# Varying a nanobody against a barstar domain protein

The surface this nanobody covers is a mix of helices, a stretch of β-strand and neighbouring loops, with hydrophobic side chains lying among asparagines and lysines. It belongs to a barstar (barnase inhibitor) domain-containing protein. Every structure and every effect on binding described here comes from computation, not from an experiment.

Target sequence: MNNQTIYIAKGQEKQIIKKYNLKNYYIAKLDGSNIHTFSDYMNAIIIAFQFPKNMFINTNSIDAYNDWMRDLTWIDQYDGYILIIENFEQMMSSYPKEKGIIMDEFRETICPFWKDEVLHTVVDGKAKGFFVLLVD

Starting nanobody: EVQLVESGGGLVQAGGSLRLSCAASGFSVSLALMDWYRQAPGKQRVVVASISPPGFIMYSNSVKGRFTISRDNAKNTVYLQMNSLKPEDTAVYYCAALYRDEDGITSLYWGQGTQVTVSS

Residues are numbered sequentially along each chain, without an antibody numbering scheme. In the starting model, the binder's CDR3 loop runs alongside the target strand, making backbone hydrogen bonds to target I27 and K29. The binder's framework joins in: Y37 and W110 rest on target I47, while Q44 and R45 form hydrogen bonds nearby. Each design below is built on the best one so far, called the baseline, and compared with it.

## Design 1: S107Q

Binder S107, in CDR3, lies against target K29, and this mutation swaps it for the longer glutamine. As far as binding the target goes, S107Q is predicted to be strongly detrimental.

The variant cannot be placed reliably on the target, so its contacts are unknown. Both neighbours of position 107 pair with the target's backbone, and a longer side chain may disturb that close approach. The starting nanobody remains the baseline.

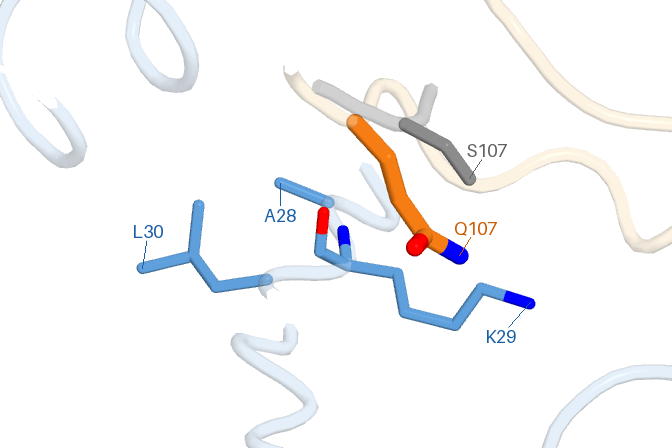
S107Q is laid onto the baseline pose near target A28, K29 and L30, with the old side chain gray, the new one orange and target residues blue. Here and below, any dashes link polar atoms that lie close in one sampled model; only those that persist from model to model count as bonds in the text.

## Design 2: F56S

Binder F56, in CDR2, has no consistent contact with the target. Here its aromatic ring gives way to a small, polar serine. Relative to the baseline, F56S raises predicted affinity.

Serine makes no consistent contact either, so the contacts do not explain the gain. An indirect effect on the shape of CDR2 is possible. F56S is carried forward.

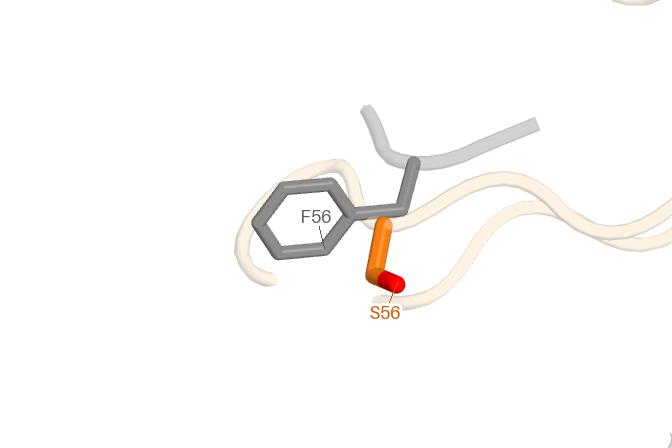
F56S is shown with no target residue close enough to draw.

## Design 3: L33N

Binder L33, in CDR1, only grazes target K53, and asparagine offers a polar group of similar size. Computed binding strength for the L33N variant seems about level with the baseline.

N33 has no lasting target contact, and elsewhere binder L98 loses its packing against target A48. The leucine's glancing touch probably contributes little. The mutation is not kept here.

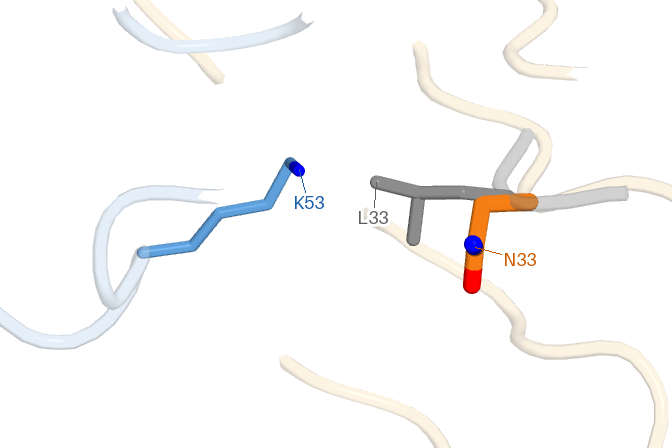
L33N is shown beside target K53.

## Design 4: L98F

Binder L98, in CDR3, nestles against target I47, A48 and Q50. Phenylalanine keeps the position hydrophobic but makes it larger and flatter. Applied to this binder, L98F is expected to yield much looser binding.

No dependable bound arrangement emerges. A plausible reading is that the rigid ring fits poorly where leucine meets the target helix. The baseline keeps L98.

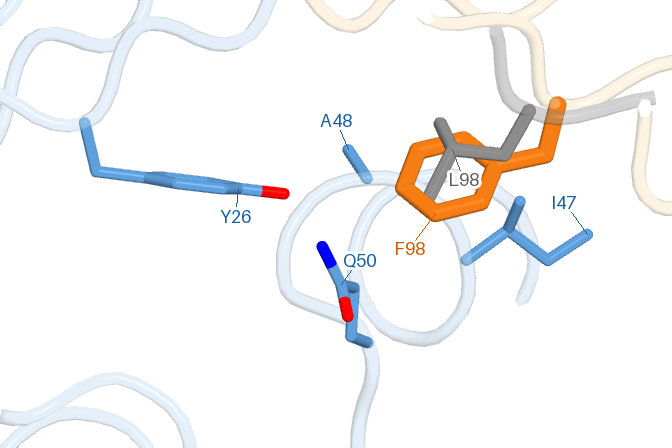
L98F is shown among target Y26, I47, A48 and Q50.

## Design 5: I105P

Binder I105, in CDR3, leans on target I17 and K29, and this design replaces it with proline. The variant's predicted affinity is far lower than the baseline's.

Its position on the target becomes uncertain. Proline lacks isoleucine's hydrophobic reach and restricts the backbone just before binder T106 pairs with the target strand, and either could be responsible. I105 stays.

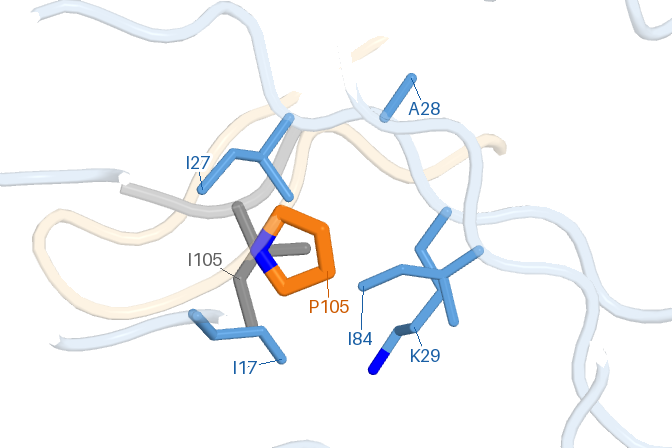
I105P is laid onto the baseline pose near target I17, I27, A28, K29 and I84.

## Design 6: L98A

This mutation trims binder L98, which touches target I47, A48 and Q50, to a methyl group. For binding the target, L98A is modelled as detrimental.

A98 only brushes target I47. Further along CDR3, binder S107 loses contact with target K29, and binder L108 loses both its backbone hydrogen bond to K29 and its packing on target L30. This suggests that leucine fills space and also helps seat the rest of the loop, so the baseline is better served by L98 and keeps it.

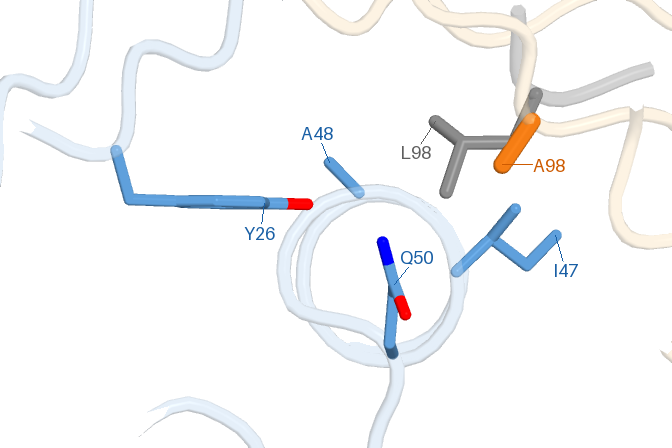
L98A is shown with target Y26, I47, A48 and Q50.

## Design 7: D103G

Binder D103, in CDR3, makes a backbone hydrogen bond to target N21. Glycine removes its side chain altogether. Against the baseline, D103G sharply lowers predicted affinity.

The model gives no trustworthy complex. Glycine can still make backbone hydrogen bonds, so that contact alone does not explain the loss. Added flexibility may leave the loop less ready to adopt its bound shape. D103 is retained.

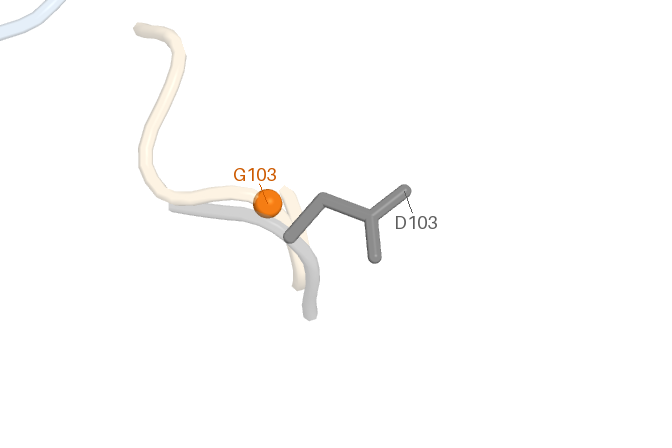
D103G is laid onto the baseline pose, with no target residue near enough to draw.

## Design 8: S107I

Binder S107, which touches target K29, now becomes the hydrophobic, β-branched isoleucine. Predicted binding strength for S107I is lower than for the baseline.

I107 still lies against target K29 but gains no new partner. Its extra bulk may sit awkwardly beside the paired strands, although the contacts show no clear cause. Serine stays.

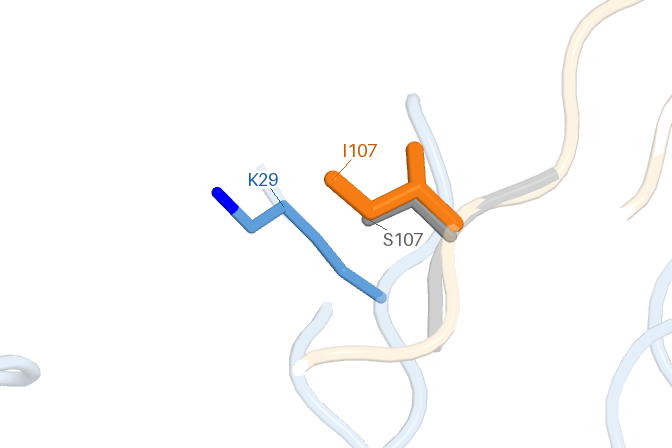
S107I is shown next to target K29.

## Design 9: L108R

Binder L108, in CDR3, bonds backbone to backbone with target K29 and tucks its side chain against target L30, A44 and I47. Arginine puts a long, positively charged group there. L108R is predicted to yield a far looser binder.

The variant finds no reliable placement. Pressing a charge into that hydrophobic patch would cost it its surrounding water with little in return, which is the likely problem. The baseline keeps L108.

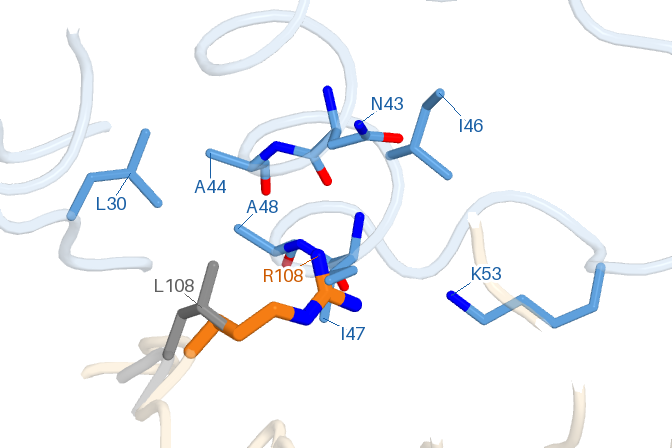
L108R is laid onto the baseline pose among target residues including L30, A44, I47 and K53.

## Design 10: S107L

Leucine now takes the place of binder S107 against target K29. This variant's computed affinity is far below the baseline's.

How it would sit on the target is unresolved, and S107 stays. Glutamine, isoleucine and leucine all fall short of serine, which points to size more than polarity. Isoleucine may lose least because β-branching suits an extended backbone.

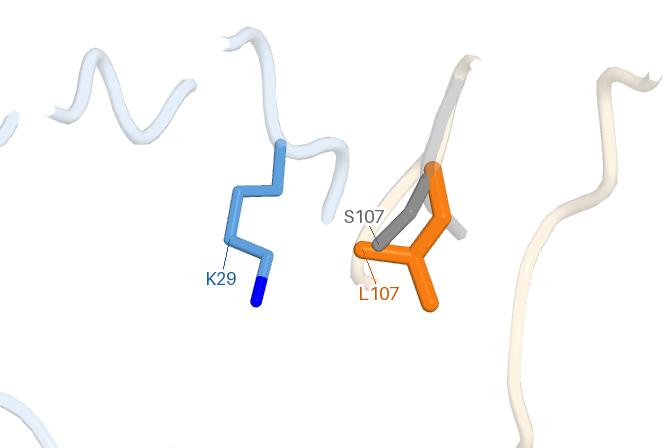
S107L is laid onto the baseline pose beside target K29.

## Design 11: P53K

Binder P53, in CDR2, makes no persistent target contact. The mutation exchanges its rigid ring for a flexible, positively charged lysine. Where target binding is concerned, P53K is predicted to be beneficial.

The new lysine has no persistent partner either, leaving the gain unexplained by contacts. Removing proline may let CDR2 relax, or the added charge may matter at a distance. The baseline is now F56S+P53K.

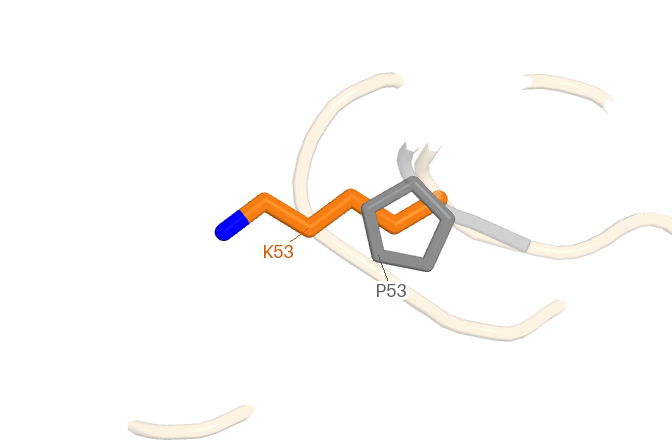
P53K is shown with no target residue within drawing range.

## Design 12: G104K

Binder G104, in CDR3, lightly touches target N21 and I27, and here it becomes lysine. Compared with the baseline, G104K greatly lowers modelled affinity.

K104 holds no stable contact, and the nanobody shifts on the target. Binder Q44 loses its packing against target S39 and its hydrogen bond to target N60. Glycine probably permits a turn or a close fit that lysine cannot, and it is retained.

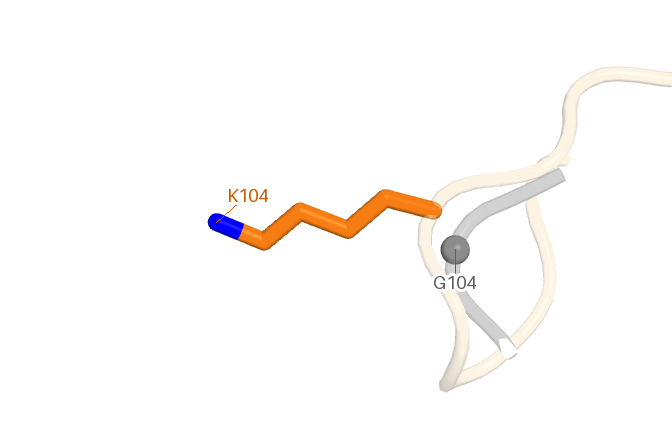
G104K is shown with the earlier binder laid onto the new pose and no target residue close enough to draw.

## Design 13: L98M

Methionine, unbranched and flexible, replaces binder L98 at its contact with target I47, A48 and Q50. Predicted binding strength for L98M is far lower than for the baseline.

No convincing bound structure results, and L98 stays. With phenylalanine, alanine and methionine all faring worse, hydrophobicity alone seems insufficient. The site appears to favor leucine's particular size and branching.

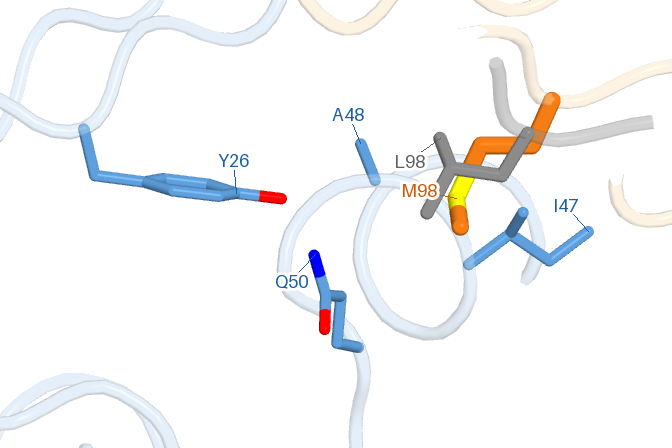
L98M is shown among target Y26, I47, A48 and Q50.

## Design 14: I105T

Binder I105 rests on target I17 and K29. Threonine keeps its β-branch but is shorter and carries a hydroxyl. In this binder, I105T is expected to give much weaker binding.

The complex cannot be modelled with confidence. Threonine imposes none of proline's backbone limits, so the simplest explanation covering both mutations is lost hydrophobic packing. The baseline keeps I105.

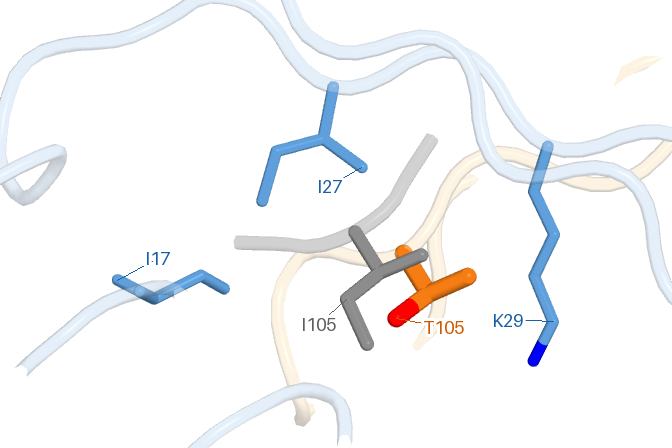
I105T is shown with target I17, I27 and K29.

## Design 15: L33N

L33N is now applied to the F56S+P53K baseline, in which binder L33 still just skims target K53. The variant's predicted affinity is higher than the baseline's.

N33 lightly touches target Q50. A polar amide may suit that neighbour, though so faint a contact is a thin explanation. The same mutation is about neutral in design 3, which lacks only P53K, so its effect may depend on the nearby CDR2 loop. L33N is carried forward.

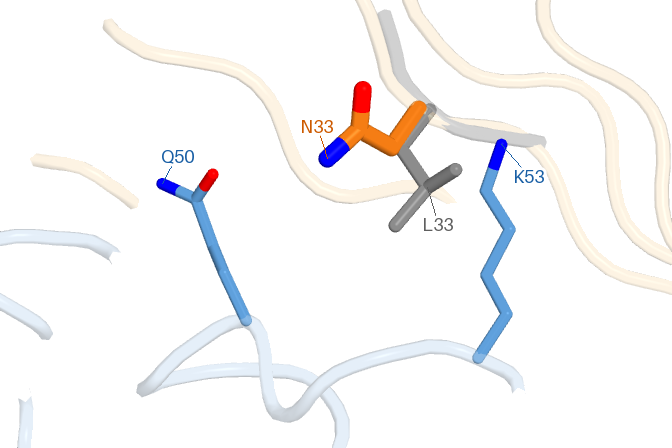
L33N is shown near target Q50 and K53.

## Design 16: S28T

Binder S28, in CDR1, has no regular contact with the target, and threonine adds a methyl group to it. As far as predicted binding goes, S28T is about neutral.

T28 does not engage the target either, which probably explains why so little changes. The baseline keeps serine.

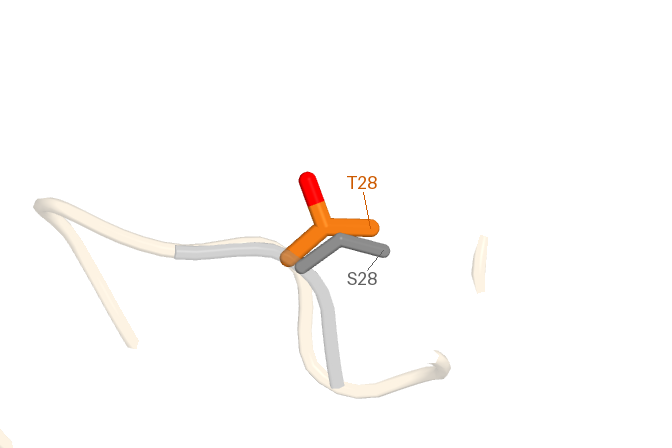
S28T is shown with no target residue near enough to draw.

## The top-ranked design: L33N+P53K+F56S

Design 15 is the best of the series, with predicted binding far stronger than that of the starting nanobody and a confidently modelled interface.

Final sequence: EVQLVESGGGLVQAGGSLRLSCAASGFSVSLANMDWYRQAPGKQRVVVASISKPGSIMYSNSVKGRFTISRDNAKNTVYLQMNSLKPEDTAVYYCAALYRDEDGITSLYWGQGTQVTVSS

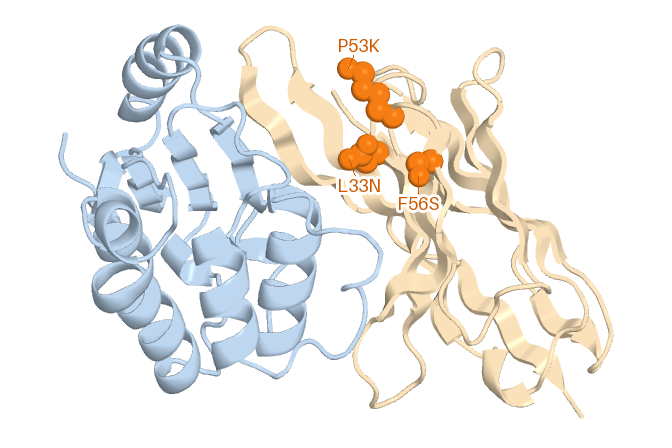
The whole final complex is shown with the target pale blue, the binder pale orange and the side chains that differ from the start as orange spheres.

## What this target wants from a binder

The predictions favor a CDR3 that lies along the target strand, with binder T106 and L108 supplying backbone hydrogen bonds to target I27 and K29. Around that pairing they favor closely fitted hydrophobic side chains: isoleucine at 105 against target I17 and K29, leucine at 108 against target L30, A44 and I47, and leucine at 98 against target I47, A48 and Q50. They also prefer a small serine at 107, glycine at 104 and aspartate at 103, the last two probably for loop shape.

In the final model, binder Y37 and W110 add packing on target I47, binder V47 meets target F56, and binder M58 meets target K53. Binder Q44, R45 and R100 hydrogen bond to target N60, N43 and N21 respectively. These positions are not varied here, so their preferences remain untested.

The predictions disfavor a positive charge at binder position 108, extra bulk at 104 or 107, glycine at 103, proline or threonine at 105, and even the hydrophobic substitutes tried at 98. They favor leaving that CDR3 intact and placing polar residues at binder positions 33, 53 and 56, in CDR1 and CDR2, where direct contact with the target is faint or absent.